The target is hemerythrin from Sulfolobaceae.

Target sequence: MYFVTKITQIVNDTTRLLLFEHAVLRIRLPLILKLKDEEKLNEFEKLHDFVVNSHAKVEDIVVFPLVEKKIVDPYSHDHLLIKKYGDGILKDRRMDWIERYIKTVLDHNKGEEEKVFPTLKQEISLEPSIRIIKEFGNEKYYYITGLEVP

Starting minibinder sequence: QKKNYSSKTTVEFEILAFRNLVSHLLKKASKDKKKDKSSKKSKLKILQEALEKIALAIENGGLDLDEIEKLLKEITEEIEKFFK

In silico complex, binder last:
């Protein structure tokens, strides 16, 4: 018997969804380093795809427009750098760069928790974030987070 | 609603993320109850049951932050053994 956990069962707004995703990344990203060669690169590709095309995309489209530009601009720029860095790792198969990528993403996420999310004055609806997740792919999202998309 | 995000909320999300990860690993490893006696599958099931109890205790307010952080450390160590 398997429990299937839906997004709406654990969070009711986009900010808490992103905090849960930060927790997932904090656990899943370092585990990549325990994998061997091709498994390591395959798992990295899946996690990087999630970071760029689901997690950061929700932040860029749904959350960051609600944050004062001066506060958010460094974090928007980080998303571009993270994408470029991870794409380069995949293109050149630079497994030796994965550890630094992980530190970069986790430090970036902590900065958002400390400097960006606390400035939000109102809860943000899940609906636009769920639309972005559906575009990313329900099965890919479930693989990363263990959450079923409603 | 307030946007102050406490360390306890963060740690609770980590427990839930571990629960979901272990459930995924167990589902991936398991096809049939006849094969649930394998060493890896048995350890994952024990870990899954422990995580379910912890998640329920958090929901009911039965654990404080220090207890949750200690359990997270133990869970991390056990999960890392599966990736050897």
């Amino acid at each position: 018997m398997y429990f299937v956990t839906k997004i709406t069962q654990i969070v009711n707004d986009t900010t808490r969804l992103l905090l849960f995703e930060h927790a997932v990344l904090r656990i899943r990203l370092p585990l990549i380093l325990k994998l061997k060669d091709e498994e390591k690169l395959n798992e990295f590709e899946k996690l990087h795809d999630f970071v760029v095309n689901s997690h950061a995309k929700v932040e860029d489209i749904v959350v960051f427009p609600l944050v004062e530009k001066k506060i958010v601009d460094p974090y928007s720029h980080d998303h571009l750098l993270i994408k470029k860095y991870g794409d380069g790792i995949l293109k050149d198969r630079r497994m030796d760069w994965i550890e630094r990528y992980i530190k970069t993403v986790l430090d970036h996420n902590k900065g958002e928790e400390e400097k960006v999310f606390p400035t939000l004055k109102q809860e943000i609806s899940l609906e636009p974030s769920i639309r972005i997740i559906k575009e990313f792919g329900n099965e890919k999202y479930y693989y990363i987070t263990g959450l079923e998309v409603p | 609603q307030k946007k102050n995000y406490s360390s306890k909320t963060t740690v609770e999300f980590e427990i839930l993320a571990f629960r979901n990860l272990v459930s995924h690993l167990l589902k991936k490893a398991s096809k049939d109850k006849k094969k649930d006696k394998s060493s890896k599958k048995s350890k994952l099931k024990i870990l899954q049951e422990a995580l379910e109890k912890i998640a329920l205790a958090i929901e009911n307010g039965g654990l404080d932050l220090d207890e949750i952080e200690k359990l997270l450390k133990e869970i991390t160590e056990e999960i890392e053994k599966f990736f050897k």

All structures and binding effects described here come from computation, not measurement.

## Variant 1: Q1R, S30W

Predicted affinity after Q1R and S30W stands far below that of the parent sequence, which is the starting design until a variant improves on it. Neither binder position, one at the N-terminus and one in helix 1, touches the target steadily before or after, so the contacts leave the loss unexplained.

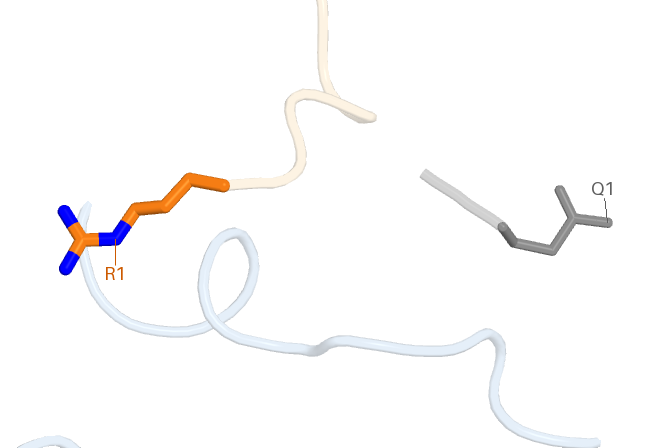
Q1R, with the old binder overlaid on the new pose and no target residue near enough to draw; close-ups show old side chains gray, new ones orange and target residues blue. Each close-up shows one of several predicted models, with close polar atoms joined by dashes; only those that persist from model to model count as bonds in the text.

## Variant 2: L21S, H24L, F83W

The predicted effect of L21S, H24L and F83W on binding is strongly negative. In the parent, L21 lies against target R28, H24 against target Y143, and F83, in helix 3, against target L31, K34 and L35. The variant has no reliable placement. Serine may offer too little nonpolar surface, or tryptophan too much bulk.

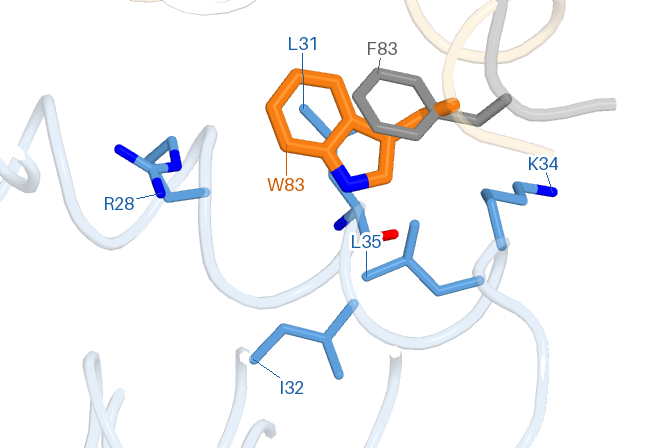
F83W with target R28, L31, I32, K34 and L35.

## Variant 3: R19I, K27Y, I79F

With R19I, K27Y and I79F, predicted binding moves sharply downward. Isoleucine cannot make the hydrogen bond from R19 to target T5, and phenylalanine adds bulk where I79 meets target L31; binder K27 has no lasting contact to lose. The complex becomes too uncertain to trace a cause.

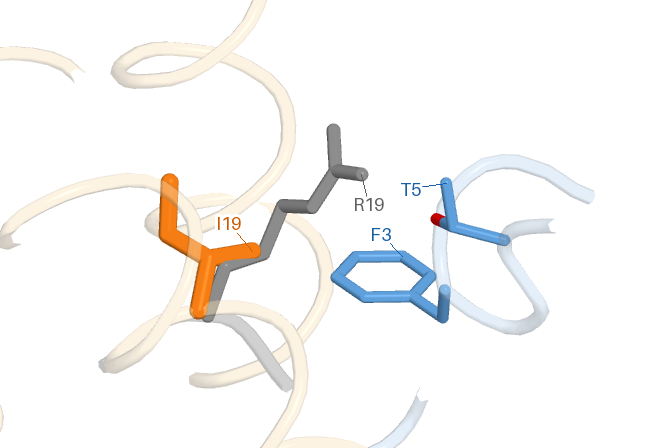
R19I with target F3 and T5.

## Variant 4: A17L, I79M

For A17L with I79M, predicted binding is much lower. The parent's small A17 sits against target V24, so leucine could crowd the helices apart. Methionine also alters the side chain facing target L31, and without a trustworthy pose either mutation could be responsible.

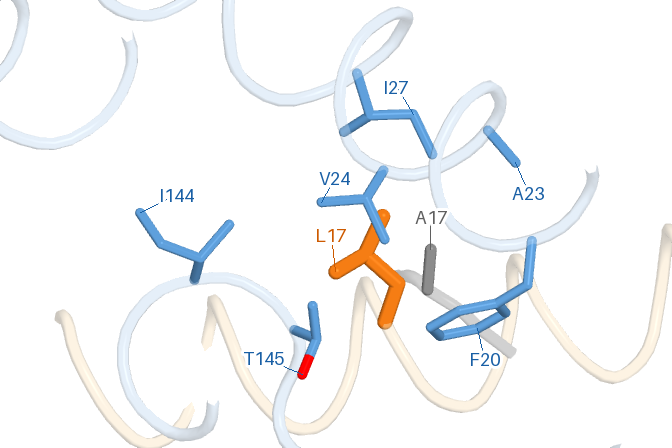
A17L with target F20, A23, V24 and I27.

## Variant 5: Y5D, E14D, N20T

Together, Y5D, E14D and N20T greatly destabilize the modelled complex. D5 gives up the tyrosine's packing on target T15 and L19. The shorter D14 keeps the salt bridge to target R26 but leaves target I27. T20 touches target F20 and G146 but lacks the asparagine's hydrogen bond to the target T145 backbone. The binder shifts, trading other contacts too.

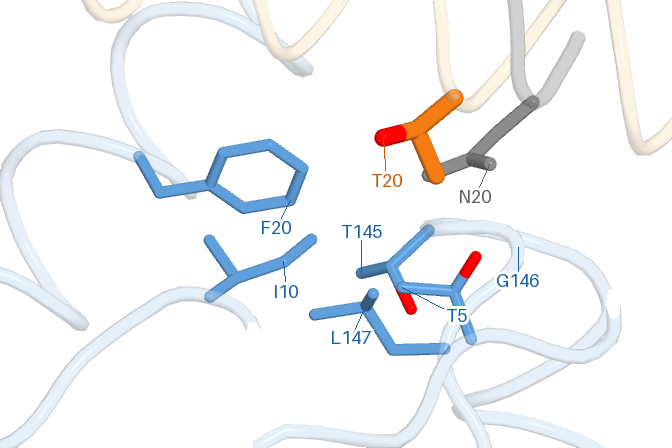
N20T with target F20, T145, G146 and L147.

## Variant 6: Q1R, F13L, R19F

When introduced into this binder, Q1R, F13L and R19F severely impair predicted binding. Q1 has no steady partner, but F13 spans target V11, L19 and F20, a hydrophobic patch that leucine may fill less well. R19F also removes the group that bonds to target T5. No dependable pose emerges to test these ideas.

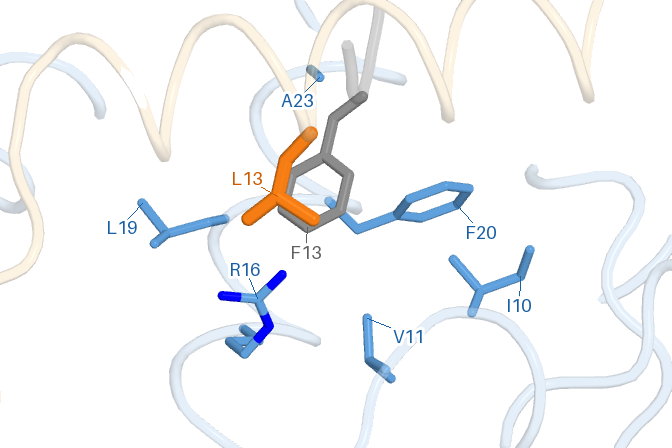
F13L with target V11, L19 and F20.

## Variant 7: F13Y, F83Q

Predicted affinity after F13Y and F83Q stands below that of the parent sequence. Y13 retains the phenylalanine's partners, while Q83 keeps target L31 and L35 but loses K34. Binder R19 also releases target T5. Both mutations bring polar groups to largely hydrophobic surfaces, which may be costly even when contacts survive.

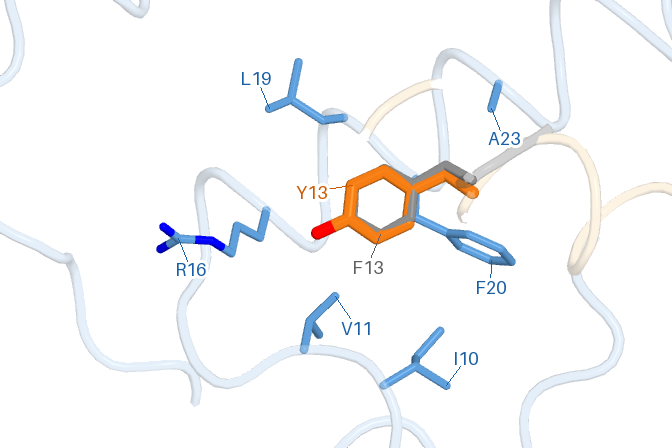
F13Y with target V11, L19 and F20.

## Variant 8: K27Q, E80A

The predicted effect of K27Q and E80A is about neutral, so the parent stays. Q27 gains a hydrogen bond to target Y142, and A80 still touches target K34. Elsewhere, binder K2 reaches target P118, while E14 leaves target I27 and R19 leaves target T5. Gains and losses may cancel.

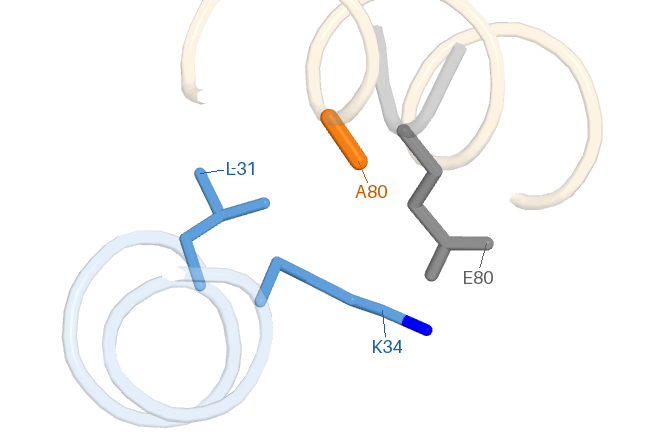
E80A with target L31 and K34.

## Variant 9: K3L, F18Y

With K3L and F18Y, predicted binding shows no clear movement, and neither is kept. L3, in the N-terminal loop, only grazes target P118 and L120. Y18 rests on target I27 as F18 does, suggesting room for a hydroxyl, while binder L21 loses target R28.

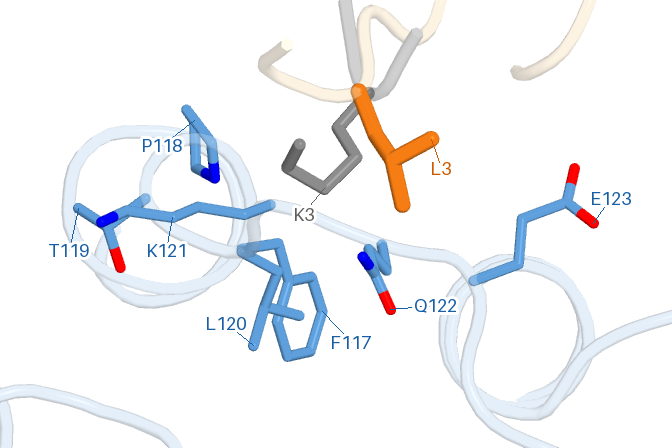
K3L with target F117, P118 and L120.

## Variant 10: T9E, R19Q, D32L

For T9E, R19Q and D32L, predicted binding is higher, and this variant becomes the parent sequence. Where T9 has no steady partner, E9 lies along target R16 and forms a salt bridge with it. That charge pairing is a plausible, though not isolated, source of the gain. Q19 drops the bond to target T5, which thus seems dispensable, and loop position 32 stays off the interface.

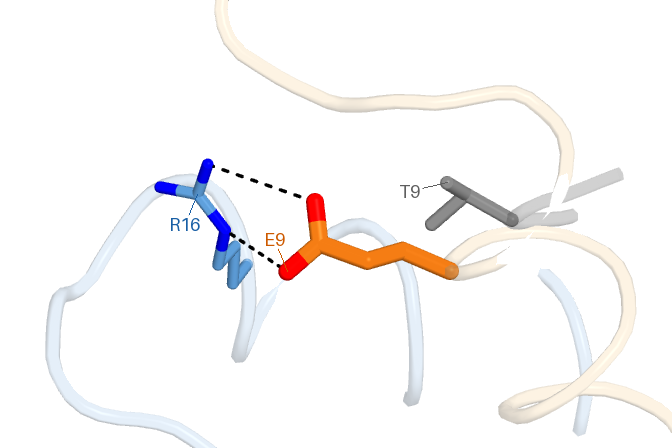
T9E with target R16.

## Variant 11: A17S, F83G

A17S with F83G strongly destabilizes the predicted complex. Serine puts a hydroxyl where A17 now meets the nonpolar target A23 and V24, and glycine removes the ring covering target L31 and L35. Either could explain why the binder finds no convincing position.

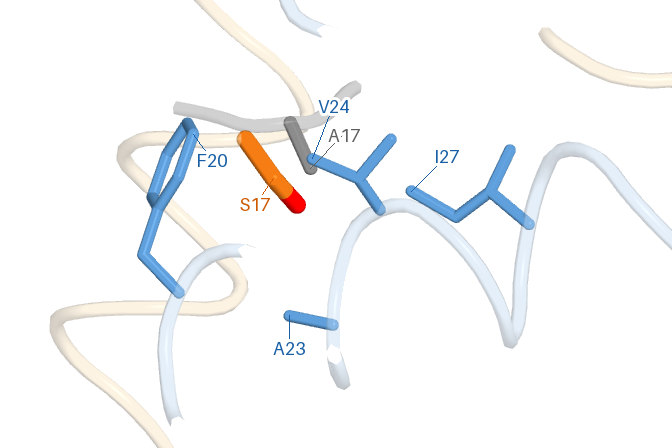
A17S with target F20, A23, V24 and I27.

## Variant 12: K2N, E9K, F18M

Introducing K2N, E9K and F18M impairs predicted binding. N2 loses a faint contact with target P118, while M18 preserves the packing on target I27. K9 abandons target R16, as expected when two positive charges meet, and binder F13 loses that arginine too. The charge reversal is the likeliest cause.

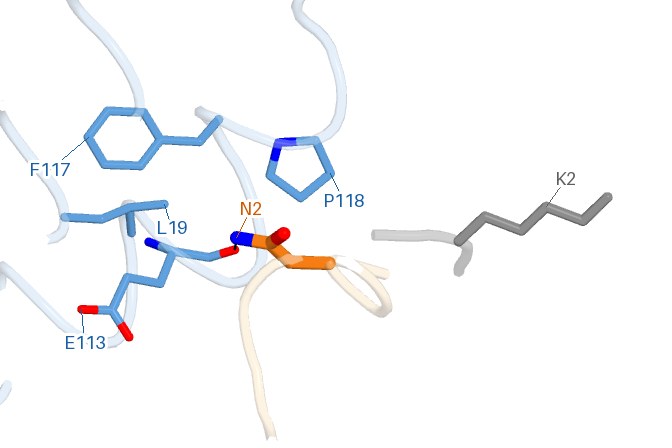
K2N with target L19, E113, F117 and P118, the old binder overlaid on the new pose.

## Variant 13: L16I, H24Q

Predicted affinity after L16I and H24Q stands above that of the parent sequence, and both are carried forward. I16 keeps the leucine's contacts with target I10 and F20. Q24 exchanges packing on target Y143 for a hydrogen bond to its backbone, a good partner for an amide. Binder A17 trades target A23 for F20. The new bond or a subtly better fit may account for the gain.

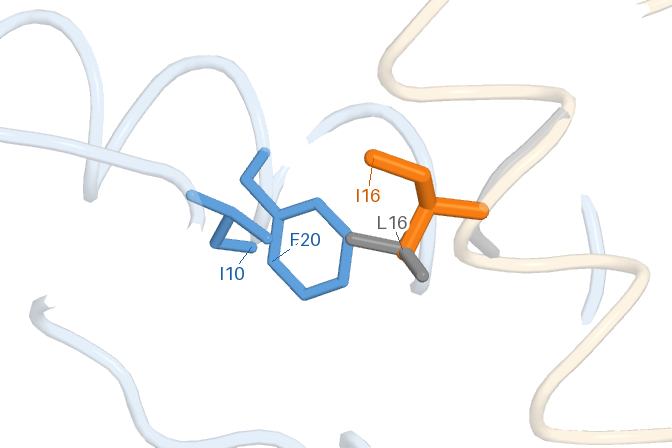
L16I with target I10 and F20.

## Variant 14: E14L, Q19E, F83Y

The computed effect of E14L, Q19E and F83Y on binding is heavily negative. Leucine cannot form the salt bridge from E14 to target R26, glutamate adds charge at a position without steady contacts, and tyrosine brings a hydroxyl toward target L31 and L35. The pose is too doubtful to separate these effects.

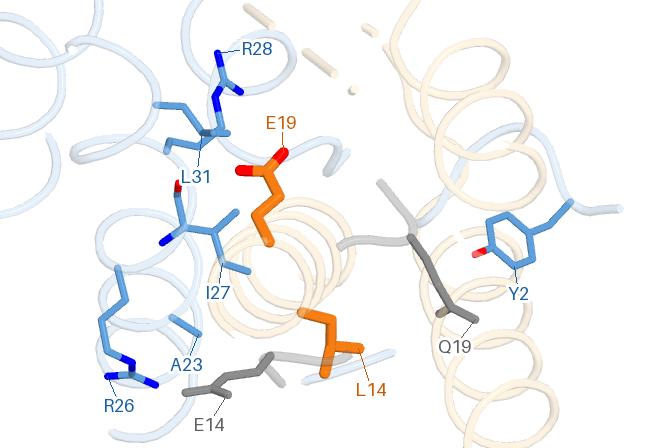
E14L and Q19E with target Y2, A23, R26 and I27, the variant overlaid on the parent's pose.

## Variant 15: E14L, E59K, K84Q

With E14L, E59K and K84Q, predicted binding goes neither clearly up nor down, and the parent stays. L14 leaves target R26 for A23 and I27, so hydrophobic packing may compensate for the salt bridge. Position 59, in helix 2, remains unengaged, and position 84 still brushes target K34 and K36, though binder E80 loses its salt bridge to K34. E14L alone therefore seems unlikely to explain variant 14.

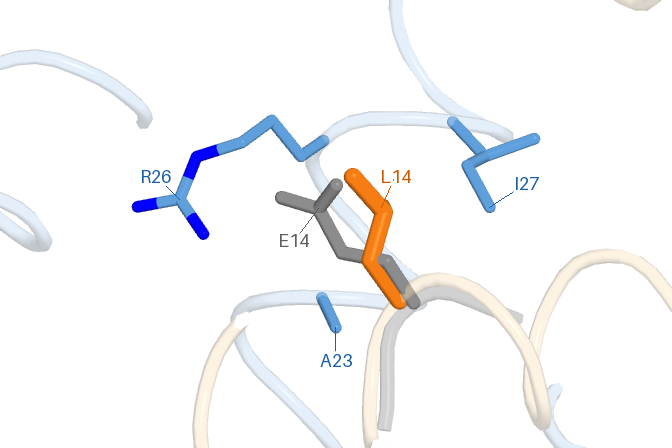
E14L with target A23, R26 and I27.

## Variant 16: L26I, K84Q

For L26I and K84Q, predicted binding is roughly steady, and neither is adopted. Binder position 26 has no persistent contact with either side chain. The C-terminal Q84 skims target K34 but no longer K36, a marginal contact that appears to matter little.

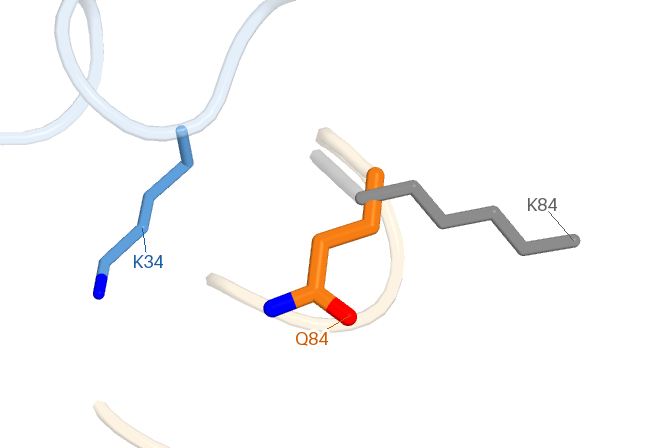
K84Q with target K34.

## Variant 17: F18L, T76I, E77K

F18L, T76I and E77K together stabilize the modelled complex, giving a new parent sequence. L18 takes over the phenylalanine's packing on target I27, and I76 in helix 3 now lightly touches the same residue. Position 77 stays unengaged, and binder I79 loses target L31. Aliphatic side chains may fit better around target I27, but the contacts give only a weak explanation.

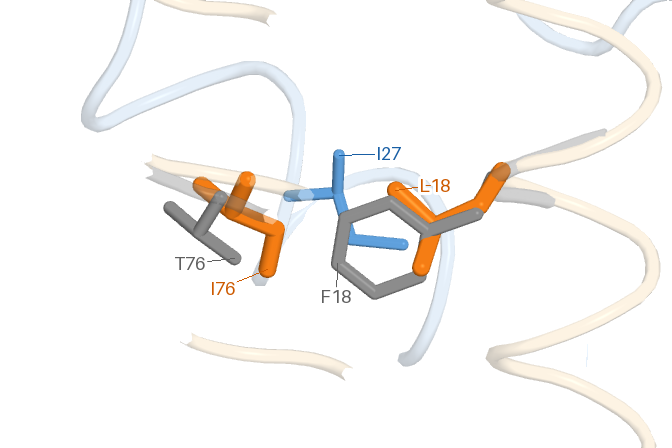
F18L and T76I with target I27.

## Variant 18: L18R, L26G

When introduced into this binder, L18R and L26G drastically impair predicted binding, leaving no credible pose. Arginine places a charge against the hydrophobic target I27, near target R26 and R28. In this parent, L26 hydrogen-bonds to target Y2 through its backbone; glycine retains those atoms but could loosen helix 1.

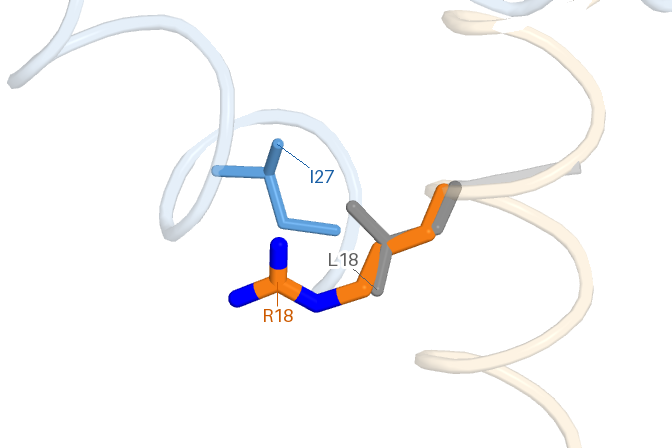
L18R with target I27.

## The final design and the target's preferences

The best design is variant 17, with far better predicted binding than the start and a confidently modelled interface. It carries T9E, L16I, F18L, R19Q, H24Q, D32L, T76I and E77K.

Final sequence: QKKNYSSKETVEFEIIALQNLVSQLLKKASKLKKKDKSSKKSKLKILQEALEKIALAIENGGLDLDEIEKLLKEIIKEIEKFFK

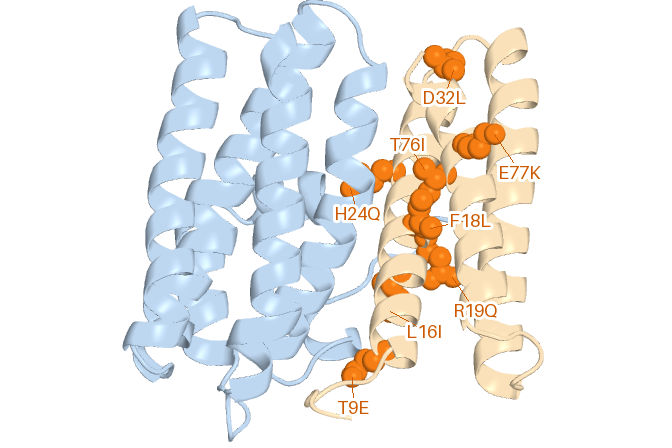
The whole final complex, with the target pale blue, the binder pale orange and side chains that differ from the start as orange spheres.

The predictions favor a nonpolar face along binder helix 1: F13 on target V11, L19 and F20, I16 on target I10 and F20, a small A17 against target F20 and V24, L18 on target I27, and L21 along target R28. From helix 3, F83 covers target L31, K34 and L35, while Y5 in the N-terminal loop rests on target L19.

Around this core, they favor an acid at binder position 9 for target R16, and the amides N20 and Q24 for the target backbone at T145, Y142 and Y143. Binder E14 and E80 pair with target R26 and K34, although both salt bridges appear negotiable.

The predictions argue against positive charge at binder positions 9 and 18, added bulk or polarity at 17, glycine at 26, and replacing F13 or F83. Every variant combines mutations, so these preferences remain inferences rather than isolated effects.